# Sequence changes at the interface between an antibody Fv and a bacterial tautomerase

## The target and its site

The target was a tautomerase enzyme from Lactobacillaceae; the sequence studied may be one domain of it. Tautomerases catalyse the shift of a hydrogen atom and a double bond within small molecules.

Target sequence: MPLLRFDLYKAGWEDKSRVKQLLDLSYEVMRETFGAPEGDRYQIVSYHEPEDFIMADTGLGFTRTNQFISLSVRTRPRTTEQKENFYRELVARIHSDLGIDPQDVMINLVSNTDEDWSFGLGKAQFLTGDL

The binder was an antibody Fv, made up of a heavy-chain variable domain (VH) and a light-chain variable domain (VL). Residues were numbered sequentially along each chain.

Starting design: VH: QVQLTESGPGLVAPSQSLSITCTVSGFSLTISGVHWVRQPPGKGLEWLVVIYSYDNKFYNSALKSRLSISKDNSKSQVFLKMNSLQTDDTAMYYCARDLAMEYWGQGTTLTVSS VL: DIELTQSPATLSVTPGDSVSLSCRASQSVGFLFHWYQQKSHESPRLLIKYADLLLSGIPSRFSGSGSGTDFTLSINSVETEDFGMYFCQQSMQQTRTFGGGTKLEIK

In silico complex, binder last:
């Protein structure tokens, strides 16, 4: 049940067909590397003006452009190997399919547990046995 | 399971056109791209072309004028066409799934001979 | 196009030897670099993707290293099943290229 949040510069992502491509390829990479079932897809996109979206190069010497992608992922635990595969596969796929430089992709992954999810009705469905 | 299978004419005369088909299963062409790669007898691998899931196409620079690629998502087929064949186009032709080409077909042999 | 130069062209070894195969790119490919093995009468087999990520099912005696322009495939204690051709390939450009190959053969 990974939840993916994409934060994008509005000016660099005006072509919504490219946003659709990003969402589709990210879903496939997430499924393959994290083993999620088909159709297990939760994605949010937010668009920002430059004054509201300040992304440093982290002292790593990167050149960031208006094609920059900040991806936040919340999910129950994955192994280090699964996470590293996700980072490399996703960046490689974004580069090949969308032409975006690897320096423009930042990924932050937050692991949580069964009790941290409520999908609706005020229930923790991983705890009730509904999931 | 992911499978790719090439089919083609086998033998073609010089100056004619090649048409070969890659039939895929275990994945969707709306999700993954497909490459064509050839290997002349006793020689190395030569990348030819890729078609991506959103129909973006990129060609080997030296062969671009003779190549075309298309696909039919509903039939799970990718089609390669190469015009103006010469004897040095004799090779094994493979299709492979992008990205790092983890999955390859068995290949189909093309012989260009009169 | 990015040219990949593999060396040596042929490497003759005895089973049990450890070997390194080199591939150099004419310009940086970052981590978008891959190694393939091809045995006689077979399709190429992906061994390593993204310079150093060993594919599932590939023996741990294989490893990859490098980034940018200089890449190495290492085989610790070569086994008889390892003889064949080895190709490098870059995916940094949309126009992919392969190296010319290194033949690993029995001495």
């Amino acid at each position: 049940m990974p939840l993916l949040r994409f934060d994008l510069y509005k000016a660099g992502w005006e072509d919504k067909s490219r946003v659709k491509q990003l969402l589709d390829l990210s879903y496939e990479v997430m499924r393959e590397t994290f083993g999620a079932p088909e159709g297990d897809r939760y994605q949010i996109v937010s668009y920002h003006e430059p004054e509201d979206f300040i992304m440093a190069d982290t002292g790593l010497g990167f050149t960031r452009t208006n094609q920059f992608i900040s991806l936040s992922v919340r999910t129950r635990p994955r192994t280090t190997e699964q996470k590293e595969n996700f980072y490399r596969e996703l960046v490689a796929r974004i580069h090949s399919d969308l032409g975006i430089d690897p320096q423009d992709v930042m990924i932050n992954l937050v692991s949580n547990t069964d009790e941290d999810w409520s999908f609706g009705l005020g229930k923790a469905q991983f705890l009730t046995g509904d999931l | 399971q992911v499978q790719l299978t090439e089919s083609g004419p086998g033998l073609v005369a010089p100056s004619q056109s090649l048409s070969i088909t890659c039939t895929v299963s275990g994945f969707s062409l709306t999700i993954s791209g497909v490459h064509w790669v050839r290997q002349p007898p006793g020689k190395g691998l030569e990348w030819l072309v890729v078609i991506y899931s959103y129909d973006n196409k990129f060609y080997n620079s030296a062969l671009k004028s003779r190549l075309s690629i298309s696909k039919d998502n509903s039939k799970s087929q990718v089609f390669l066409k190469m015009n103006s064949l010469q004897t040095d186009d004799t090779a094994m032709y493979y299709c492979a799934r992008d990205l790092a080409m983890e999955y390859w077909g068995q290949g189909t042999t093309l012989t260009v001979s009169s | 196009d990015i040219e990949l130069t593999q060396s040596p062209a042929t490497l003759s070894v005895t089973p049990g030897d450890s070997v390194s195969l080199s591939c150099r790119a004419s310009q940086s490919v970052g981590f978008l670099f891959h190694w393939y093995q091809q045995k006689s009468h077979e399709s190429p087999r992906l061994l390593i993707k993204y310079a150093d990520l060993l594919l599932s099912g590939i023996p741990s005696r294989f490893s990859g290293s490098g980034s940018g322009t200089d890449f190495t495939l290492s085989i610790n204690s070569v086994e008889t099943e390892d003889f064949g051709m080895y190709f490098c390939q870059q995916s940094m450009q949309q126009t992919r290229t392969f190296g010319g190959g290194t033949k690993l053969e029995i001495k």

Structures and outcomes alike were computed, not measured: the effect of each sequence change was inferred from how a structure prediction model judged the interface. Whether any of these designs binds in reality is unknown.

The site was largely helical and rich in charge. In the starting model, VH lay over target residues Q21, D24, E28, R93, S96 and D97, while VL covered N85, R88, E89, V91, A92 and H95. Each variant below was compared with the reference, meaning the best design up to that point.

## The first two VH loops

The first variant carried the mutation I to T at position 31 of VH, in CDR1. I31 packed against target E28, and its backbone hydrogen-bonded to target R93. Binding to the target was examined for this variant, and the predicted result was a large loss relative to the reference, which was retained. The model settled on no reliable placement for the variant, so the contacts could not explain the loss.

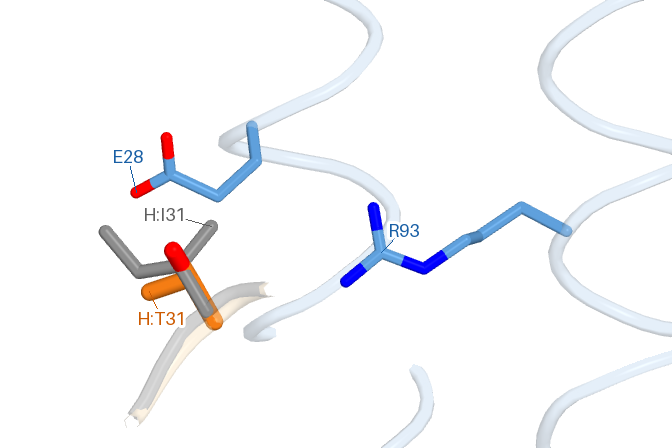
I to T at position 31 of VH, with the old side chain in gray, the new one in orange and target residues E28 and R93 in blue. In every panel, a dashed line is a polar contact in that particular model; a bond that most other predictions lack is treated as absent in the text.

The next variant combined S to T at position 32 of VH with Y to H at position 54, in CDR2. S32 made only slight contact with target R93, whereas Y54 packed on Q21 and hydrogen-bonded to D24. The predicted outcome of the pair was a large loss of binding to the target, and the reference stood. Again no dependable pose emerged. Histidine's smaller ring may have covered Q21 less well than tyrosine, but the two mutations were not separated.

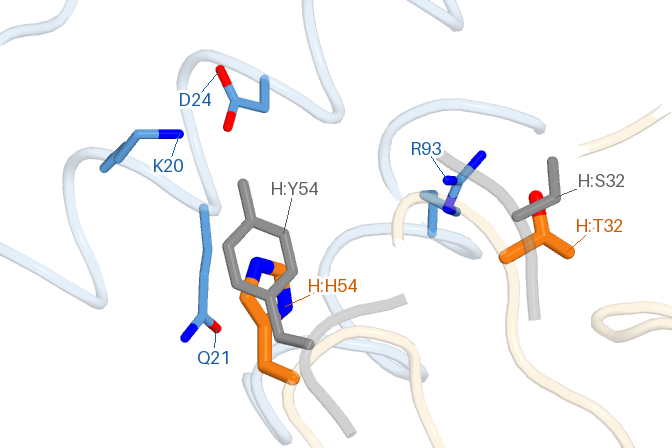
Y to H at position 54 and S to T at position 32 of VH, near target residues K20, Q21, D24 and R93.

## The tip and base of VH CDR3

A single mutation, L to V at position 99 of VH, was then made in CDR3, where L99 packed on target R93. Were the binder to take on this mutation, the predicted result would be a clear improvement in binding, and the variant became the reference. V99 packed on A92 and S96 as well as R93. The smaller side chain possibly allowed a closer fit against the helix.

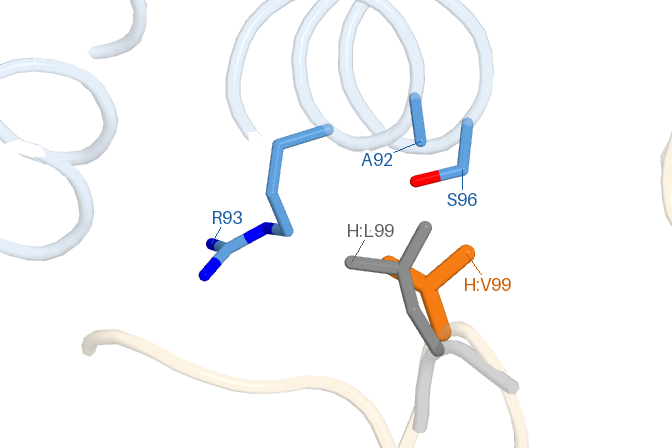
L to V at position 99 of VH, near target residues A92, R93 and S96.

Further along the same loop, E to S was introduced at position 102 of VH. E102 made no steady contact with the target. Under this mutation, the predicted affinity did not really move, and the reference was kept. S102 was also without a steady contact, but nearby D98 of VH lost both its hydrogen bond to target S96 and its close approach to the like-charged D97. Losing a favourable contact and an unfavourable one together may have left little net effect.

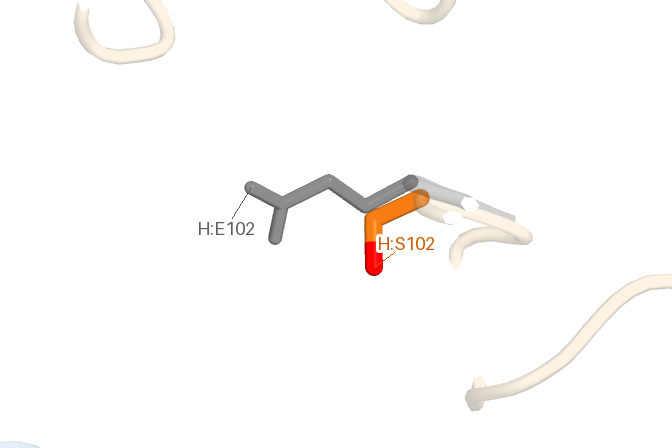
E to S at position 102 of VH, where no target residue lies close enough to be drawn.

## VL CDR2 and the centre of VH CDR3

On the light chain, D was changed to S at position 52, in CDR2. D52 formed a salt bridge with target R88. Predicted binding after this mutation deteriorated greatly, and the reference was unchanged. The variant yielded no trustworthy pose. Serine carries no charge and could not have replaced the salt bridge, which probably contributed to the loss.

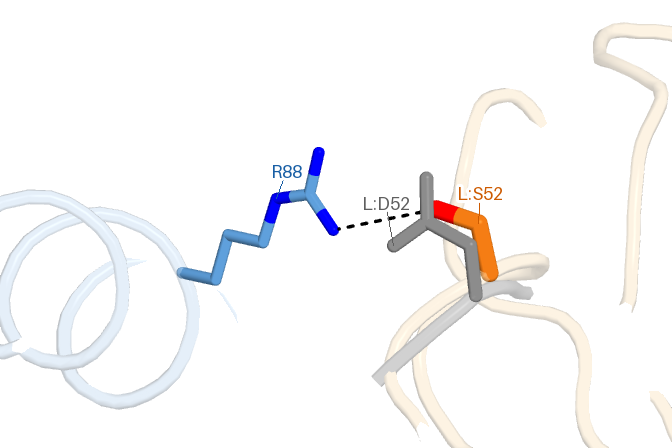
D to S at position 52 of VL, near target residue R88.

A double variant returned to VH CDR3, with D to L at position 98 and V to H at position 99. In the reference, D98 hydrogen-bonded to target S96 while sitting near the like charge of D97, and V99 packed on A92, R93 and S96. When binding to the target was examined for this pair, the prediction was a large loss relative to the reference, which was carried forward unaltered. The interface could not be placed with confidence. Histidine is bulkier and more polar than valine and may have fitted this surface poorly, although the share of each mutation remained unknown.

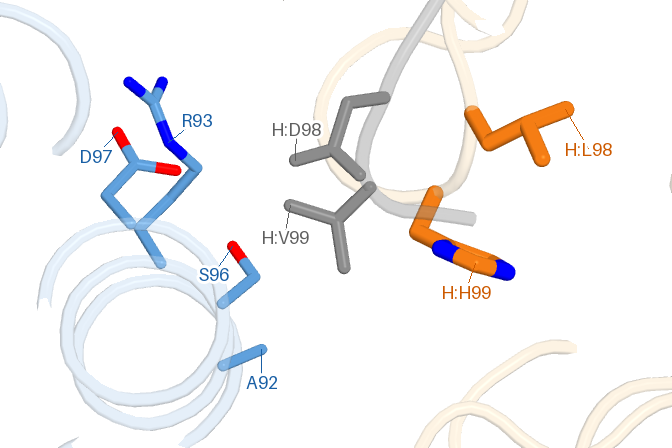
V to H at position 99 and D to L at position 98 of VH, laid onto the earlier design's pose near target residues A92, R93, S96 and D97.

## VH CDR2 and the outer VL loops

Two polar substitutions followed in VH: S to D at position 32 and Y to N at position 52. S32 still only grazed target R93, and Y52 packed on S96 and D97. The predicted outcome of the pair was no real change in binding to the target, so the reference remained. D32 gained a salt bridge with R93, and the N52 side chain hydrogen-bonded to the backbone of D97. Elsewhere, Y54 of VH and R96 of VL gained hydrogen bonds to the Q21 backbone and to S96, while L53 of VL lost its packing on N85. The new polar contacts may have been offset by the loss of tyrosine's aromatic surface.

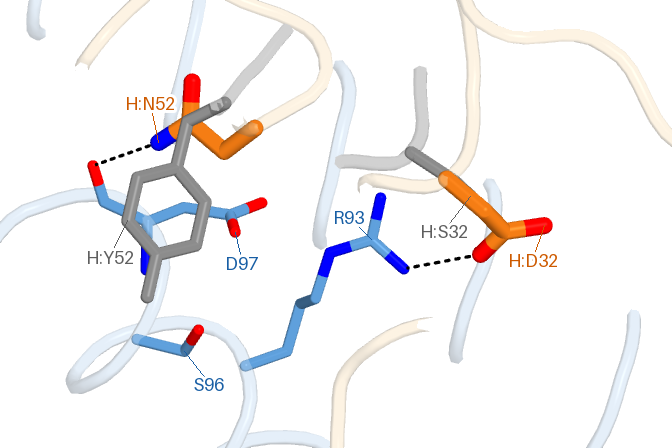
Y to N at position 52 and S to D at position 32 of VH, near target residues R93, S96 and D97.

The next variant changed VL at two places, with G to N at position 30 in CDR1 and Q to N at position 94 in CDR3. G30 had no steady contact, while the Q94 side chain hydrogen-bonded to the backbone of target S96. Were the binder to take on both mutations, the predicted result would be a large improvement in binding, and this variant became the reference. Yet N30 only brushed target P102, and N94 made just a light contact with S96. The backbone of Y50 in VL gained a hydrogen bond to R88, L53 of VL moved its packing from N85 to R88, and Y52 of VH lost D97. These modest changes did not clearly account for so large a gain, nor could it be assigned to either mutation.

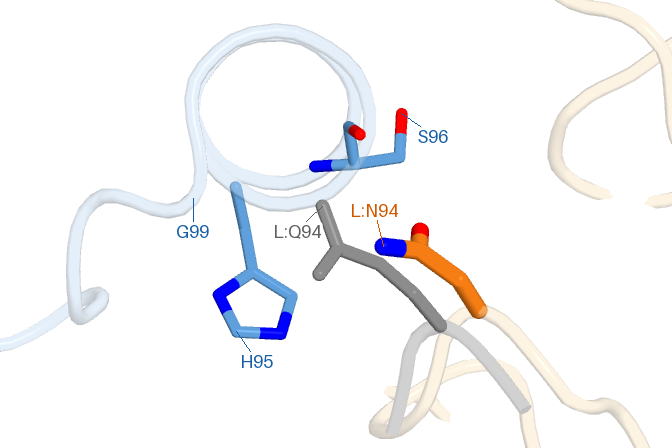
Q to N at position 94 of VL, near target residues H95, S96 and G99.

Position 52 of VH was then changed from Y to L. In the new reference, Y52 packed on target S96 alone. Under this mutation, the predicted affinity moved clearly upward, and the variant was adopted as the reference. L52 itself only skimmed S96 and D97, but R96 of VL gained a hydrogen bond to S96. The smaller side chain may have left room for that arginine.

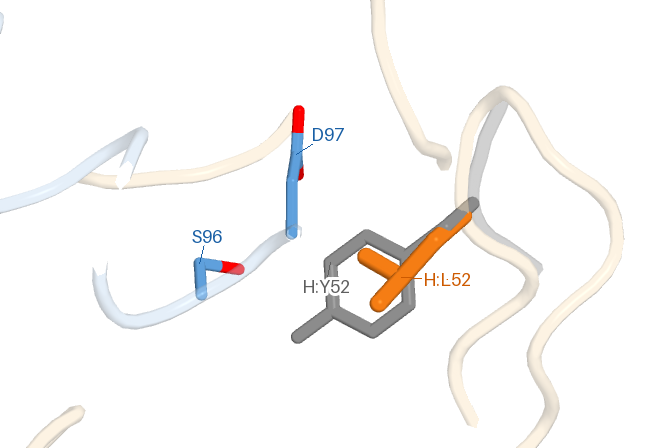
Y to L at position 52 of VH, near target residues S96 and D97.

## The two CDR3 loops together

One variant altered both third loops, with R to E at position 97 of VH and M to L at position 92 of VL. R97 formed a salt bridge with target E32; M92 packed on H95 and hydrogen-bonded to it through its backbone. Predicted binding after these mutations deteriorated greatly, and the reference was retained. E97 had no steady contact, and L92 kept the backbone bond but not the packing. N94 of VL gained side-chain hydrogen bonds to S96, at both its backbone and its side chain, while R96 of VL lost its own bond there. Placing a negative charge where R97 had faced E32 was a plausible cause, though the contribution of M92 was not isolated.

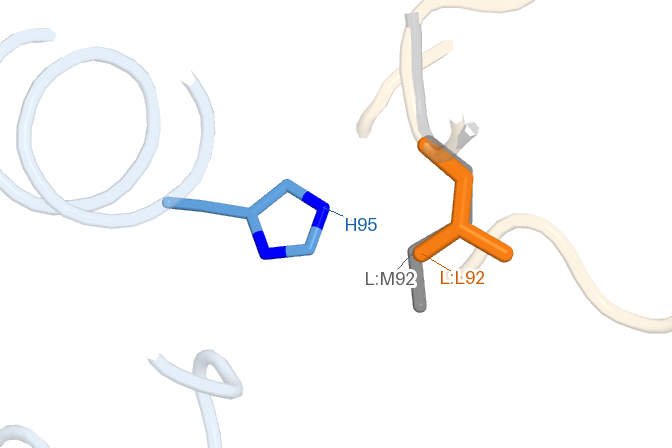
M to L at position 92 of VL, near target residue H95.

## VH CDR1 revisited

I to T at position 31 of VH was tested again, now on the improved reference. I31 still packed on E28 and held R93 through its backbone. Binding to the target was examined for this variant, and the prediction was parity with the reference, which was kept. T31 preserved both contacts, perhaps because the hydrogen bond did not depend on the side chain. The contacts did not reveal why the same mutation had been so costly in the starting design.

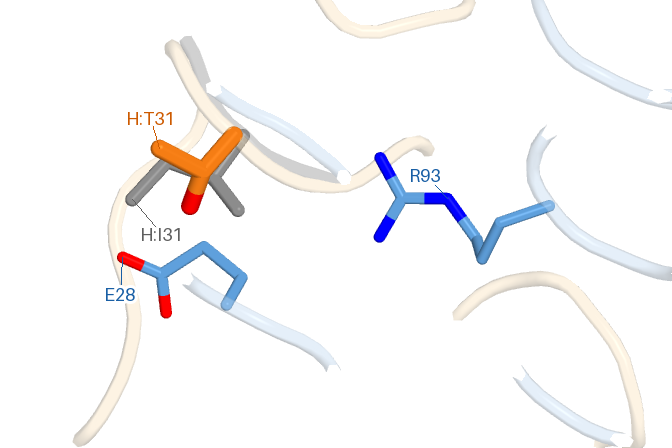
I to T at position 31 of VH in the later reference, near target residues E28 and R93.

A further VH variant paired G to Q at position 33, in CDR1, with E to S at position 102. Neither G33 nor E102 touched the target steadily. The predicted outcome of the pair was a clear gain in binding to the target, and it became the reference. Q33 hydrogen-bonded to S96, while S102 made no steady contact. In VL, L53 regained N85 and N94 bonded to both the backbone and side chain of S96, whereas R96 lost its bond. D98 of VH again lost S96 and its proximity to D97. Since E to S had made no real difference alone in an earlier reference, the longer, polar Q33 was the likelier contributor, but this was not proven.

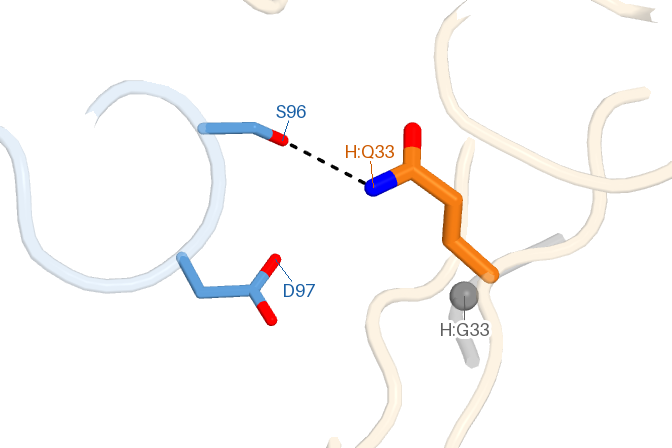
G to Q at position 33 of VH, near target residues S96 and D97.

## The VL aromatic pair

F was changed to N at position 31 of VL, in CDR1, where F31 packed on target R88 and V91. Were the binder to take on this mutation, the predicted result would be a large loss of binding, and the reference was unchanged. N31 barely reached R88, and L53 of VL lost N85. A small polar side chain probably could not replace the broad hydrophobic surface of phenylalanine.

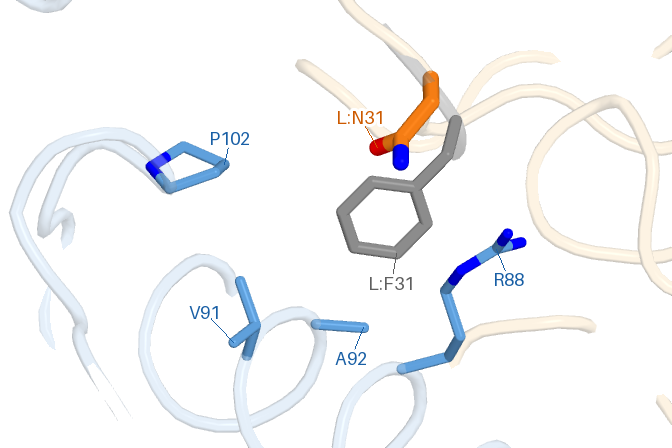
F to N at position 31 of VL, near target residues R88, V91, A92 and P102.

Y to R was introduced at position 50 of VL, in CDR2. Y50 packed on R88, E89 and A92, hydrogen-bonded to E89, and held R88 through its backbone. Under this mutation, the predicted affinity moved sharply downward, and the reference held. No credible placement was obtained. A second positive charge beside R88 may have been unfavourable.

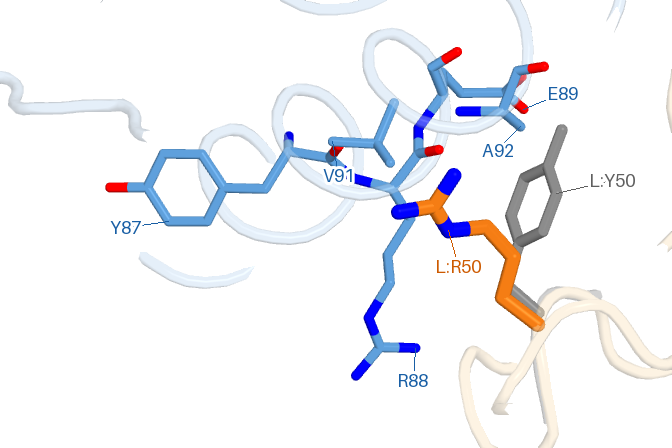
Y to R at position 50 of VL, laid onto the earlier design's pose near target residues Y87, R88, E89, V91 and A92.

The same Y50 was next changed to W. Predicted binding after this mutation deteriorated, plainly but less severely than with arginine, and the reference was kept. W50 retained the packing and the bond to E89, but the backbone bond to R88 disappeared, as did the packing of L53 on R88. The bulkier ring may have disturbed the loop.

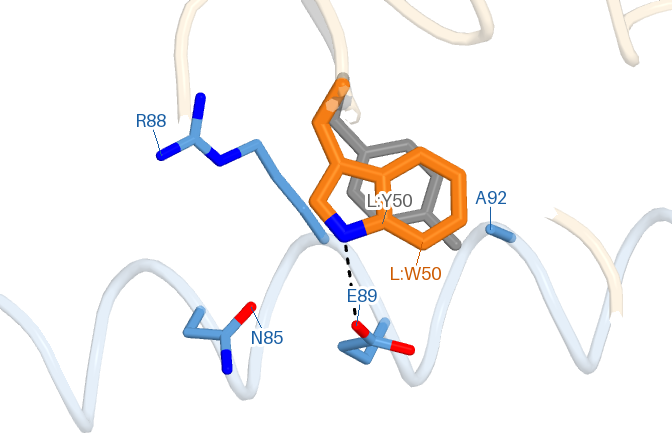
Y to W at position 50 of VL, near target residues N85, R88, E89 and A92.

Another variant joined F to M at position 31 of VL with Y to R at position 50. F31 and Y50 had the contacts already described. Binding to the target was examined for this pair, and the prediction was a large loss relative to the reference, which again stood. The model gave no firm pose. Arginine at position 50 had already been costly alone, so the effect of methionine could not be judged.

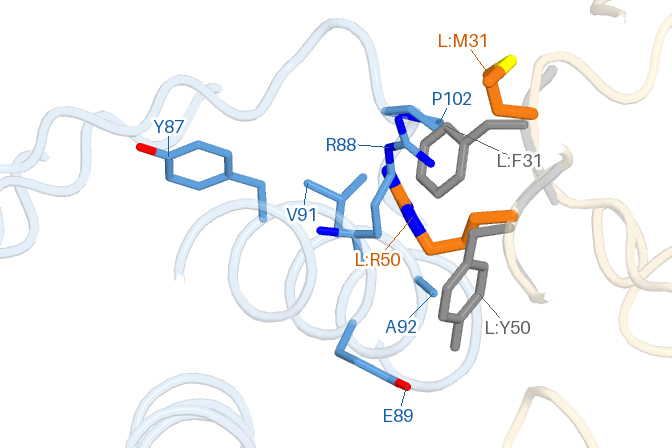
Y to R at position 50 and F to M at position 31 of VL, laid onto the earlier design's pose near target residues Y87, R88, E89, V91, A92 and P102.

## The best design and what the site favoured

The overall best design was the variant that introduced Q33 and S102 in VH. It also carried L52 and V99 in VH and N30 and N94 in VL, and its predicted binding was far better than that of the starting design.

Final design: VH: QVQLTESGPGLVAPSQSLSITCTVSGFSLTISQVHWVRQPPGKGLEWLVVILSYDNKFYNSALKSRLSISKDNSKSQVFLKMNSLQTDDTAMYYCARDVAMSYWGQGTTLTVSS VL: DIELTQSPATLSVTPGDSVSLSCRASQSVNFLFHWYQQKSHESPRLLIKYADLLLSGIPSRFSGSGSGTDFTLSINSVETEDFGMYFCQQSMQNTRTFGGGTKLEIK

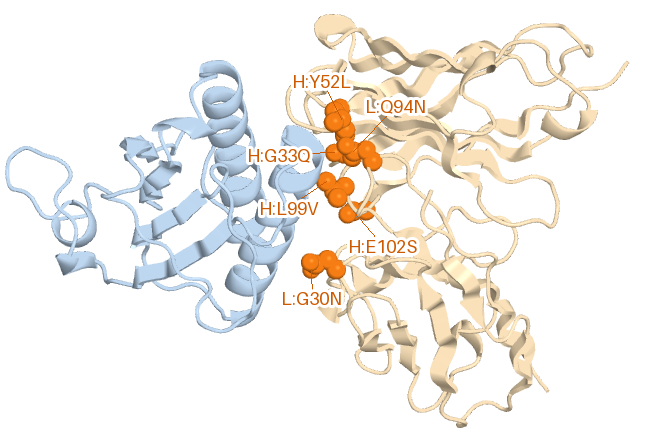
The whole final complex, with the target in pale blue, the binder in pale orange and the side chains that differ from the start as orange spheres.

The predictions favoured a VL anchored on the helix around R88. Position 50 called for tyrosine, since tryptophan was worse and arginine much worse. Position 31 favoured a large aromatic residue over asparagine, with methionine unresolved. Position 52 needed a negative charge to meet R88.

On VH, the predictions favoured a compact hydrophobic residue at position 99, where valine surpassed leucine; histidine failed only alongside a second mutation. Leucine at position 52 was preferred to tyrosine. Keeping R97 opposite E32 and Y54 over Q21 and D24 appeared prudent, although both were tested only in pairs. Position 31 tolerated threonine in the improved design but not in the original.

Around S96, small polar side chains seemed welcome, notably Q33 of VH and N94 of VL, though both arrived with partner mutations. The clearest things to avoid were the loss of negative charge opposite R88, an added positive charge beside it, and the loss of aromatic surface at position 31 of VL.